User: Which surface of the target does this minibinder cover? The target is a DUF222 domain-containing protein from Microbacteriaceae.

Target: MSFGQRELEGMIARGELEECPPDAAGADKLIAKARVHHATAAAVVGTDPETAADALHAGNRKALEAVLLARGLRPTKSGGHIAARDGVKVTIGGGRTLRVYDVVRRVRHEGDYLSADSDVDPEDVTANLGDSEALVDSCAAAKDAVPVFVRGRR

Starting binder: MSQKAKAVQAVAEVYPPMLEGSPEDAERFLASLPGRLGGIVNIYRKAIRDALTGDDDDLESLRERVASVKNNPDLRALFRAVLLAELAKA

This is the structural model for those sequences.
Amino acid sequence: MSFGQRELEGMIARGELEECPPDAAGADKLIAKARVHHATAAAVVGTDPETAADALHAGNRKALEAVLLARGLRPTKSGGHIAARDGVKVTIGGGRTLRVYDVVRRVRHEGDYLSADSDVDPEDVTANLGDSEALVDSCAAAKDAVPVFVRGRR
Amino acid sequence: MSQKAKAVQAVAEVYPPMLEGSPEDAERFLASLPGRLGGIVNIYRKAIRDALTGDDDDLESLRERVASVKNNPDLRALFRAVLLAELAKA
């Protein structure tokens, strides 16, 4: 099975992803960190919803990066958060759990709108905790299933 | 309309060939897979079961999944096998 081989080669050619040593233990650590970040988000959402949104997004991003790291891939600086989402989408497909990444990123972005009147609604964070947990669970399962990426493989 | 019928319709709206084949061939295909692919099979099974028991958001998620795998022959074949097997149980 190719797990998005041609699409990933395209992303590498465009400078969105880069190869790195595959690291299954590192992927496990990223999932564990993602769960810690999500616990922080839940714990602080009532008093500091901006920090909760940041933590929720960071956890979701680390879960996506865990799948890529298990394959020996990582986002470049220019690819960023979009490359992480796209790399996982071409690896296992998308759906509601992958869509939550973009939802939470937008919630965080609205709160990070470079002003003192930043207004992250705690309910927008709380409403996305469940789907974010499902994203982390999917990535935890996927990192153990995906093959190492090898350029030129068919 | 039943939820199963709604799920079948959602798949057909996106990619009708996803519904082609027999549940028996699907089960045989799934039984032949390397054990490491179990995690991806479980991801797909959950998405399908959620659509069979859930609401319009779960049906939309199913559409998104079908759209995202339909052009990848290996992911498409894997998803179709899980789909046919789950539809036969429902």
């Amino acid at each position: 099975m190719s797990f998005g081989q041609r699409e990933l080669e395209g992303m590498i050619a465009r400078g969105e992803l880069e190869e790195c040593p595959p690291d299954a233990a590192g992927a496990d650590k990223l999932i564990a960190k993602a769960r810690v970040h999500h616990a922080t988000a839940a714990a602080v959402v009532g008093t500091d919803p901006e920090t909760a949104a940041d933590a929720l997004h960071a956890g979701n991003r680390k879960a996506l990066e865990a799948v890529l790291l298990a394959r020996g891939l990582r986002p470049t600086k220019s690819g960023g958060h979009i490359a992480a989402r796209d790399g996982v989408k071409v690896t296992i497909g998308g759906g509601r759990t992958l869509r939550v990444y973009d939802v939470v990123r937008r919630v965080r972005h609205e709160g990070d709108y470079l002003s003192a009147d930043s207004d992250v609604d705690p309910e927008d964070v709380t409403a996305n905790l469940g789907d974010s947990e499902a994203l982390v669970d999917s990535c935890a399962a996927a990192k153990d299933a995906v093959p190492v990426f090898v350029r030129g493989r068919r | 309309m039943s939820q199963k019928a709604k799920a079948v319709q959602a798949v057909a709206e996106v990619y009708p060939p996803m519904l082609e084949g027999s549940p028996e061939d699907a089960e045989r295909f799934l039984a032949s897979l390397p054990g490491r692919l179990g995690g991806i099979v479980n991801i797909y099974r959950k998405a399908i079961r959620d659509a069979l028991t859930g609401d319009d958001d779960d049906l939309e998620s199913l559409r998104e999944r079908v759209a995202s795998v339909k052009n990848n022959p290996d992911l498409r074949a894997l998803f179709r096998a899980v789909l046919l097997a789950e539809l036969a149980k429902a």

Advisor: It covers the target's N-terminal M1, S2 and F3, a stretch from T91 through the G93–G95 loop to R96 and R99, and a helical patch around S138, A142 and A145. All structures and binding effects here are computed, so however plausible, they remain unmeasured.

User: What does L to E at position 75 of the binder do?

Advisor: L75 rests against the target's F3, T91 and I92. Predicted affinity is lower than for the start. The pose shifts, and E75 touches M1 and hydrogen-bonds to S2. A charge probably suits the original hydrophobic spot poorly.

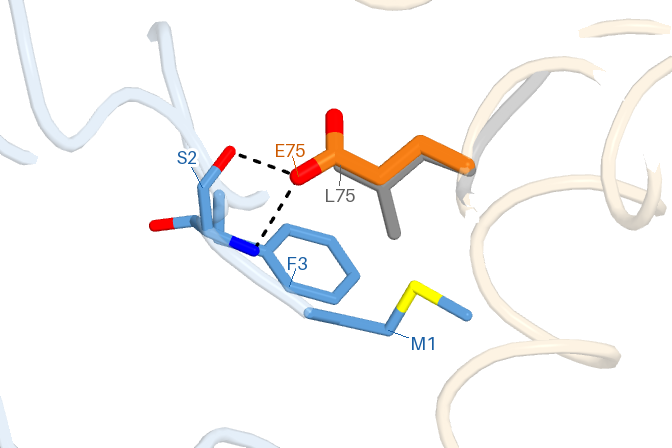
L to E at position 75 near target M1, S2 and F3, with the old binder overlaid on the new pose (old side chain gray, new orange, target blue). Dashes in these pictures mark polar contacts in a single prediction; the discussion ignores those that don't recur across predictions.

User: And L to N at position 78?

Advisor: L78 contacts the target's M1. This mutant falls far behind in the prediction, with no reliable placement on the target. A polar amide is likely a poor partner for methionine.

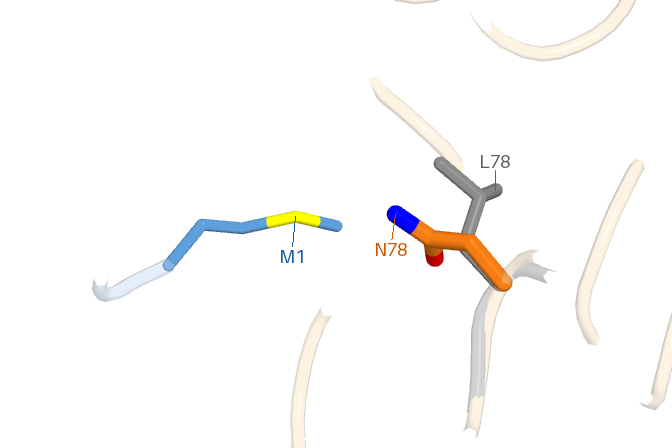
L to N at position 78, beside target M1.

User: What about I to V at position 40 with D to V at position 74?

Advisor: I40 touches the target's F3, I92 and A145, while D74 touches M1 and hydrogen-bonds to the S2 backbone. Predicted binding is sharply reduced, and the pose is uncertain. Either thinner packing or the missing hydrogen bond could be responsible.

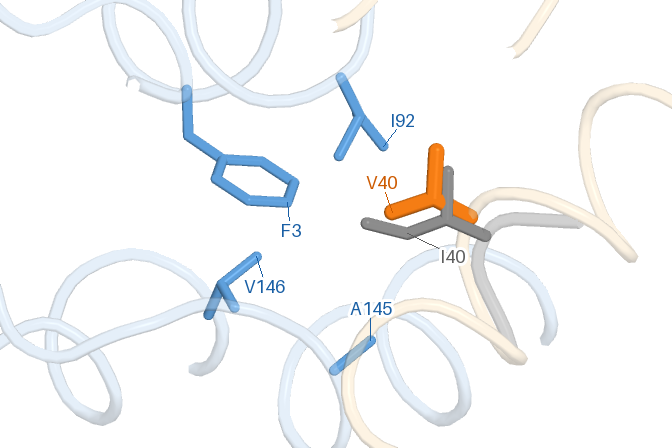
I to V at position 40, overlaid on the earlier pose, with target F3, I92 and A145.

User: S to T at position 61, plus R to T at position 65?

Advisor: S61 hydrogen-bonds to the target's R96 backbone, and R65 to the backbone of I92, G93 and G94. The pair badly underperforms in silico. No dependable complex emerges, perhaps because branched threonines fit the helix poorly or cannot reach the loop.

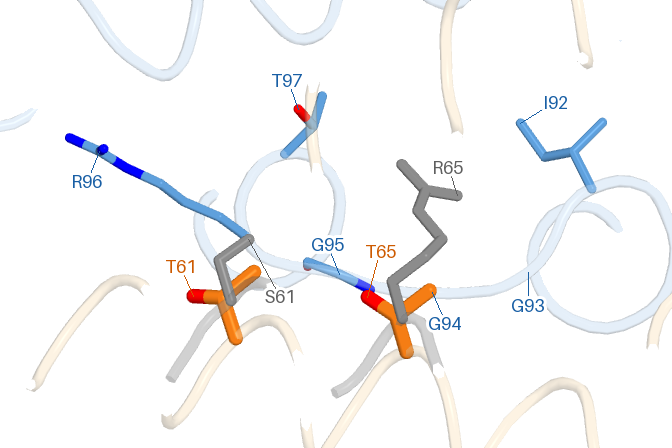
The threonine substitutions at positions 61 and 65, along target I92 to T97.

User: R to H at position 36, with S to F at position 61?

Advisor: R36 only grazes the target's D144 and A145, and S61 lies against R96. By the model, this mutant is much less likely to bind, and its position is unresolved. Phenylalanine cannot keep serine's hydrogen bond and may crowd the site, though histidine could contribute.

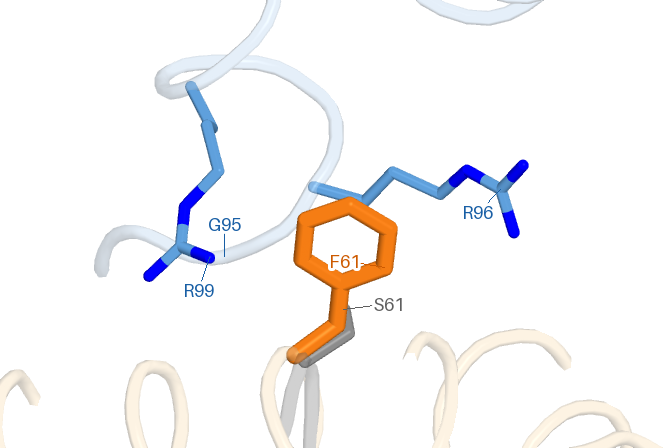
S to F at position 61, near target G95, R96 and R99.

User: D to G at position 57 and L to M at position 75?

Advisor: D57 brushes the target's R96, and L75 meets F3, T91 and I92. The mutant comes out behind in the prediction. G57 still brushes R96, while M75 trades F3 for V90. Losing F3 may matter, as may glycine loosening the helix.

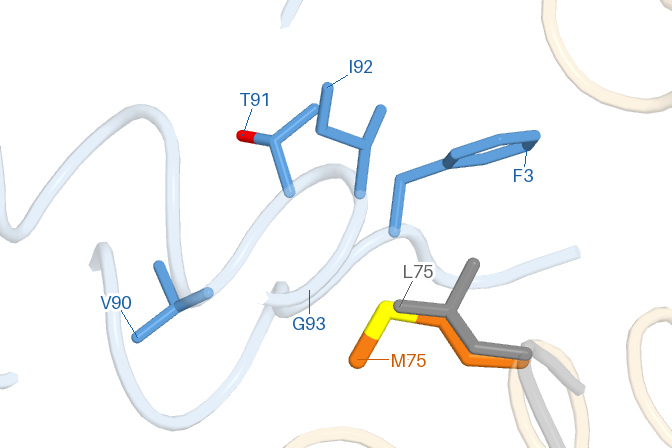
L to M at position 75, among target F3, V90, T91 and I92.

User: How about D to E at position 58 with E to P at position 64?

Advisor: D58 forms a salt bridge with the target's R96, and E64 with R99. Predicted affinity is far lower, and no trustworthy pose remains. Proline is the likelier cause, since it removes a charge and disrupts helices, but it is not tested alone.

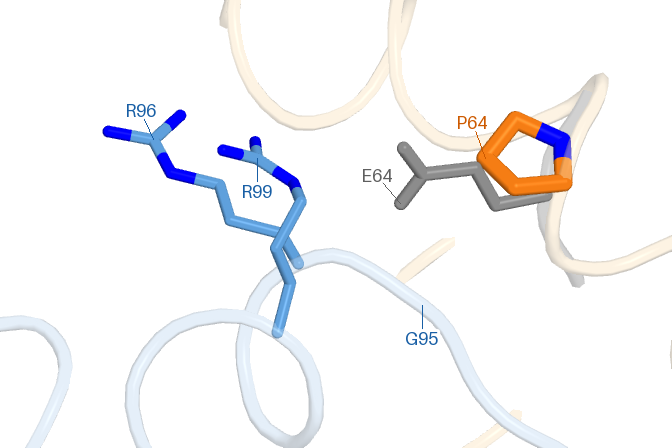
E to P at position 64, overlaid on the earlier pose, with target G95, R96 and R99.

User: S to K at position 61 and D to N at position 74?

Advisor: S61 and D74 hydrogen-bond to the target's backbone at R96 and S2. Predicted binding is greatly reduced, with the arrangement left in doubt. Lysine may be repelled by R96, and asparagine may accept the S2 bond more weakly.

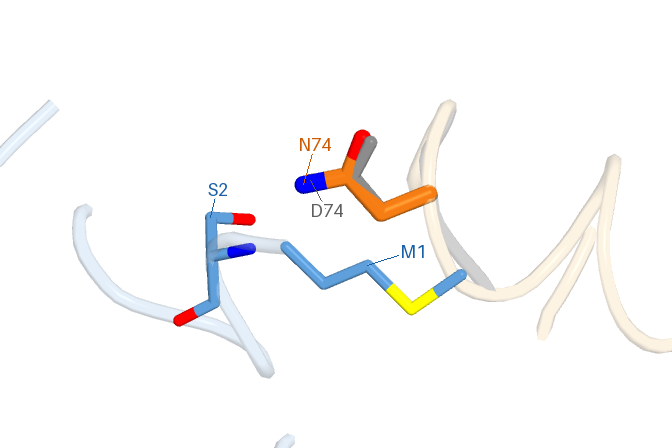
D to N at position 74, overlaid on the earlier pose, with target M1 and S2.

User: L to D at position 37 with L to F at position 75?

Advisor: Both leucines contact the target's F3. This combination underperforms heavily in silico and has no convincing pose. A charge beside F3 or an oversized ring could each spoil the packing.

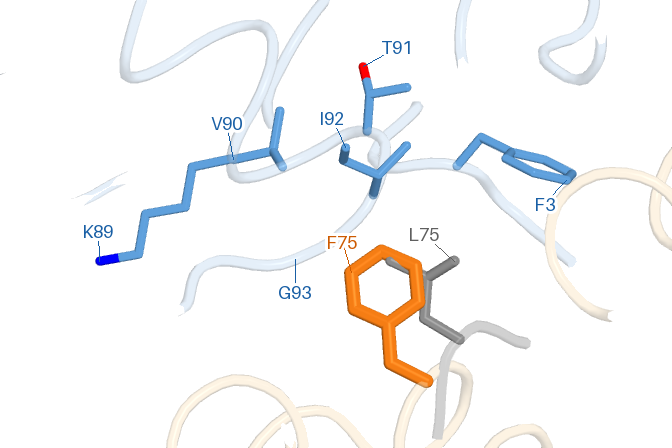
L to F at position 75, near target F3 and K89 to G93.

User: What does I to H at position 43 do alone?

Advisor: I43 sits against the target's S138 and A142. The mutant is far less likely to bind, by the model, which cannot place it reliably. A polar ring probably fits these small residues poorly.

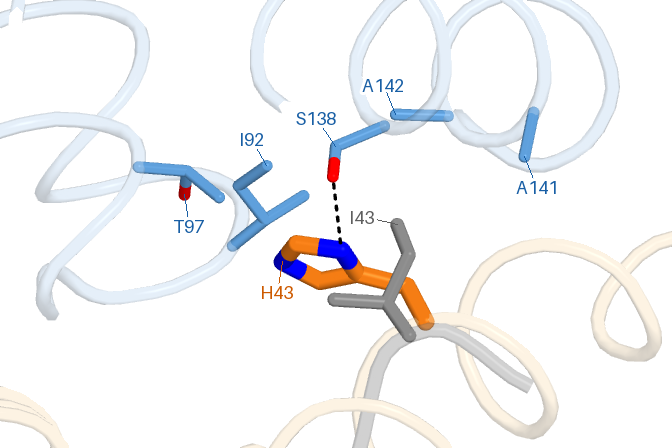
I to H at position 43, near target S138, A141 and A142.

User: And I to Q at position 43?

Advisor: This replaces the same contact with the target's S138 and A142. Predicted affinity is again much lower, and the pose uncertain. Since a flexible polar group also fails, the spot seems to favor a hydrophobic one.

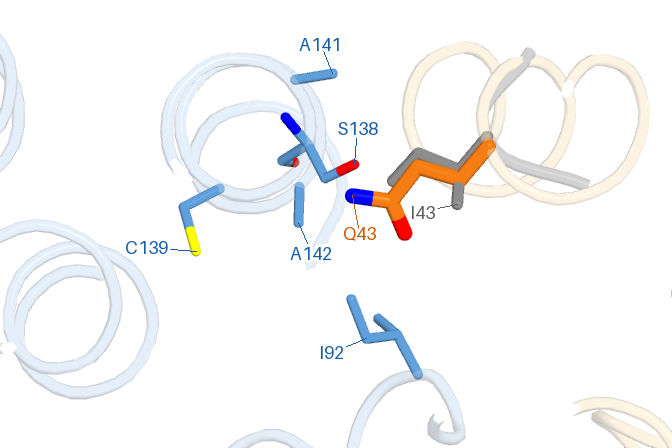
I to Q at position 43, overlaid on the earlier pose, with target S138, A141 and A142.

User: D to N at position 74 with L to A at position 78?

Advisor: Both original residues touch the target's M1, and D74 also bonds to S2. The mutant comes out far behind in the prediction, without a settled pose. Both substitutions plausibly weaken the hold on the N-terminus. The start remains the best design so far.

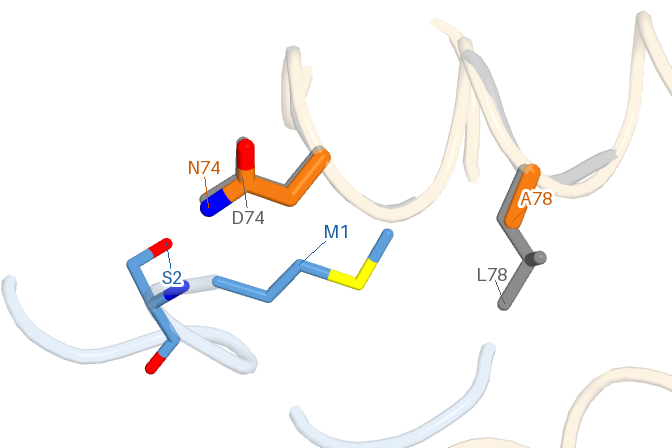
The substitutions at positions 74 and 78, overlaid on the earlier pose, with target M1 and S2.

User: E to R at position 60 and K to A at position 70?

Advisor: Neither original residue contacts the target steadily. Predicted binding is improved, so both substitutions carry forward. R60 lies against the target's R99 despite their like charges, and A70 makes no steady contact. Arginines can stack, but the contacts do not clearly explain the gain or separate the two substitutions.

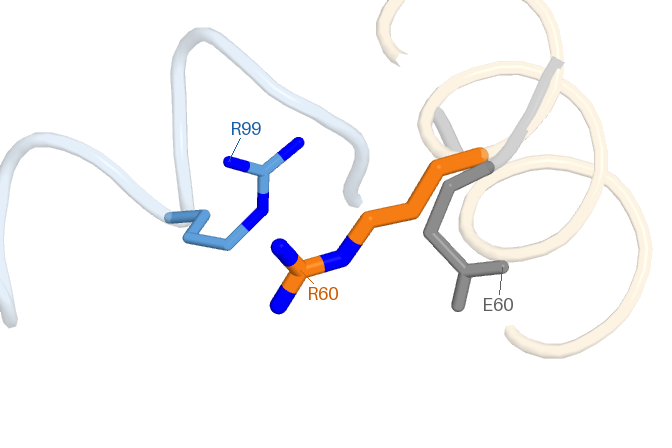
E to R at position 60, beside target R99.

User: On that design, what about R to Q at position 65?

Advisor: R65 hydrogen-bonds to the target's backbone at I92, G93 and G94. The mutant outperforms the best design so far in silico and replaces it. Q65 bonds to the G94 and G95 backbone instead. The binder's D57 gains a backbone hydrogen bond to R96, while its R36 loses one to A145. A neutral residue may sit more comfortably near the target's arginines.

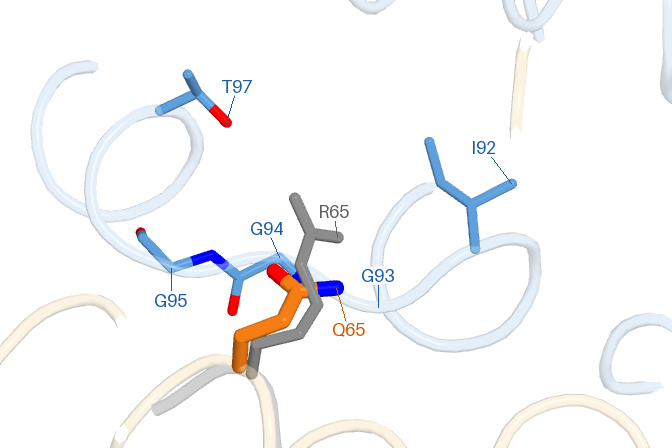
R to Q at position 65, along target I92 to G95.

User: L to P at position 37 with I to T at position 43?

Advisor: L37 touches the target's F3, and I43 now meets S138, A141 and A142. Predicted affinity is far lower, with no credible placement. Proline may distort the helix, while threonine offers less hydrophobic surface.

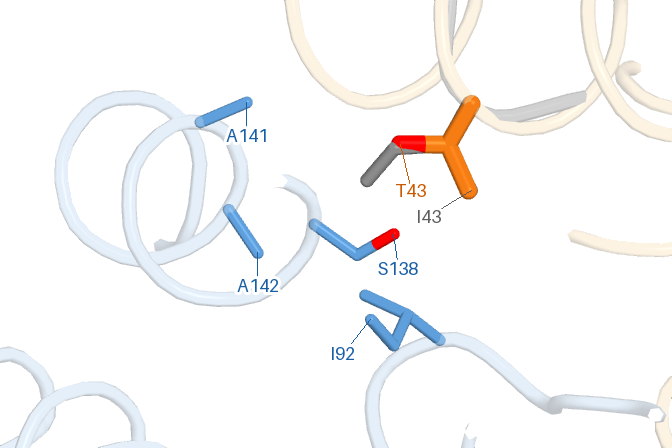
I to T at position 43, overlaid on the earlier pose, with target S138, A141 and A142.

User: E to D at position 13 and Q to W at position 65?

Advisor: E13 has no steady target contact, and Q65 bonds to the target's G94 and G95. This mutant comes out ahead in the prediction, becoming the best design so far. D13 stays off the interface, while W65 lies across G93, G94 and G95. The binder's E64 gains contact with G95 and a hydrogen bond to the R96 backbone, though D57 loses its backbone bond. Glycines leave the backbone exposed, which probably suits a flat ring.

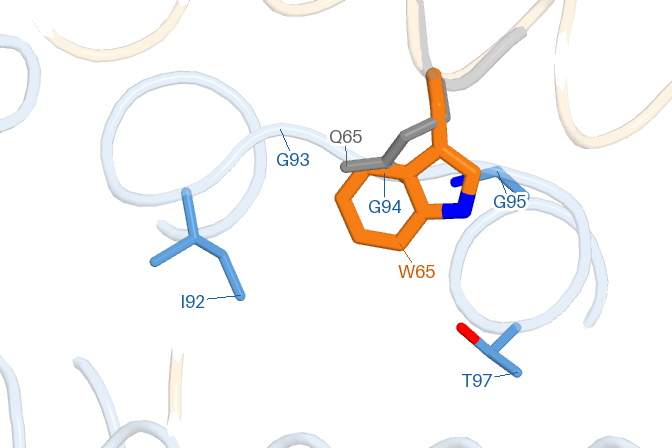
Q to W at position 65, along target I92 to G95.

User: And W to R at position 65?

Advisor: W65 covers the target's three loop glycines. With arginine, predicted binding is strongly reduced. R65 regains its hydrogen bonds to I92, G93 and G94, but the binder's E64 loses its new contacts. This single substitution suggests that covering the loop is worth more than those bonds.

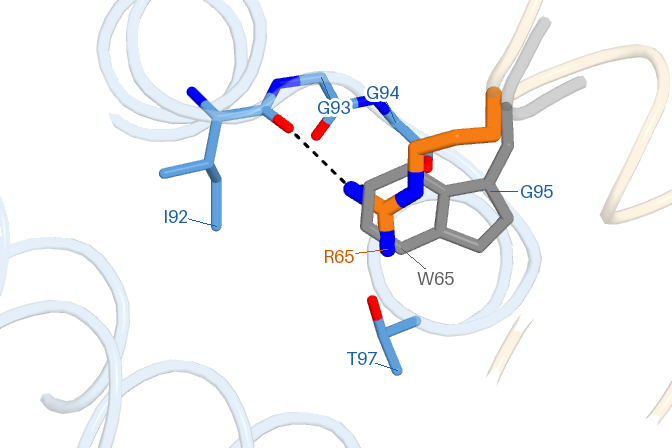
W to R at position 65, along target I92 to G95.

User: I to W at position 40 with I to Y at position 43?

Advisor: I40 touches the target's F3, I92 and A145, and I43 touches S138 and A142. By the model, the mutant is much less likely to bind. W40 adds T91, and Y43 hydrogen-bonds to T97 but leaves A142. The binder's L75 loses F3, and its E64 loses the R96 bond. The extra bulk may displace neighboring contacts.

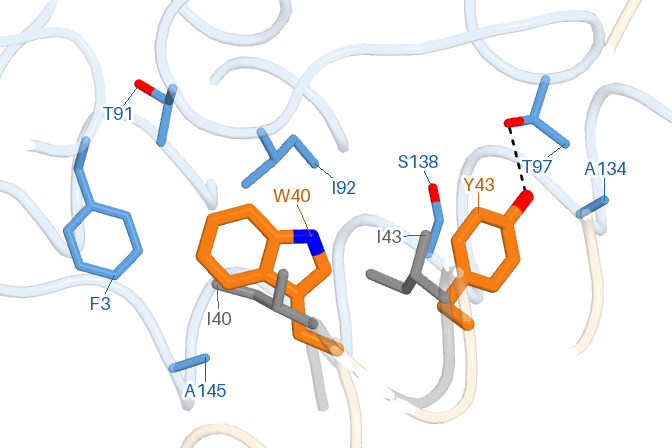
The substitutions at positions 40 and 43, among target F3, I92, T97, S138 and A145.

User: Which design is best overall, and what does this target want?

Advisor: The best carries D13, R60, W65 and A70. Its predicted affinity is far higher than the start's, and its modelled interface is confident.

Final binder: MSQKAKAVQAVADVYPPMLEGSPEDAERFLASLPGRLGGIVNIYRKAIRDALTGDDDDLRSLREWVASVANNPDLRALFRAVLLAELAKA

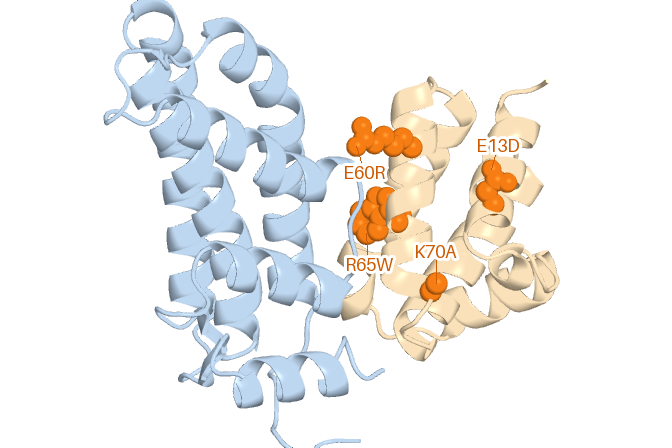
The final complex, with the target pale blue, the binder pale orange and changed side chains as orange spheres.

The predictions favor hydrophobic binder residues around the target's M1, F3 and I92, namely L37, I40, L75 and L78, with I43 against S138 and A142. They favor tryptophan at binder position 65, over the glycine loop. The best design also keeps D74 and a small S61 for bonds to the target's backbone, and acidic D57, D58 and E64 facing the target's R96 and R99, though none of these is tested alone. Polar residues at binder positions 43, 75 and 78 are disfavored, as is arginine at 65. Evidence from paired substitutions also argues against helix prolines and extra bulk at 40, 43 and 61.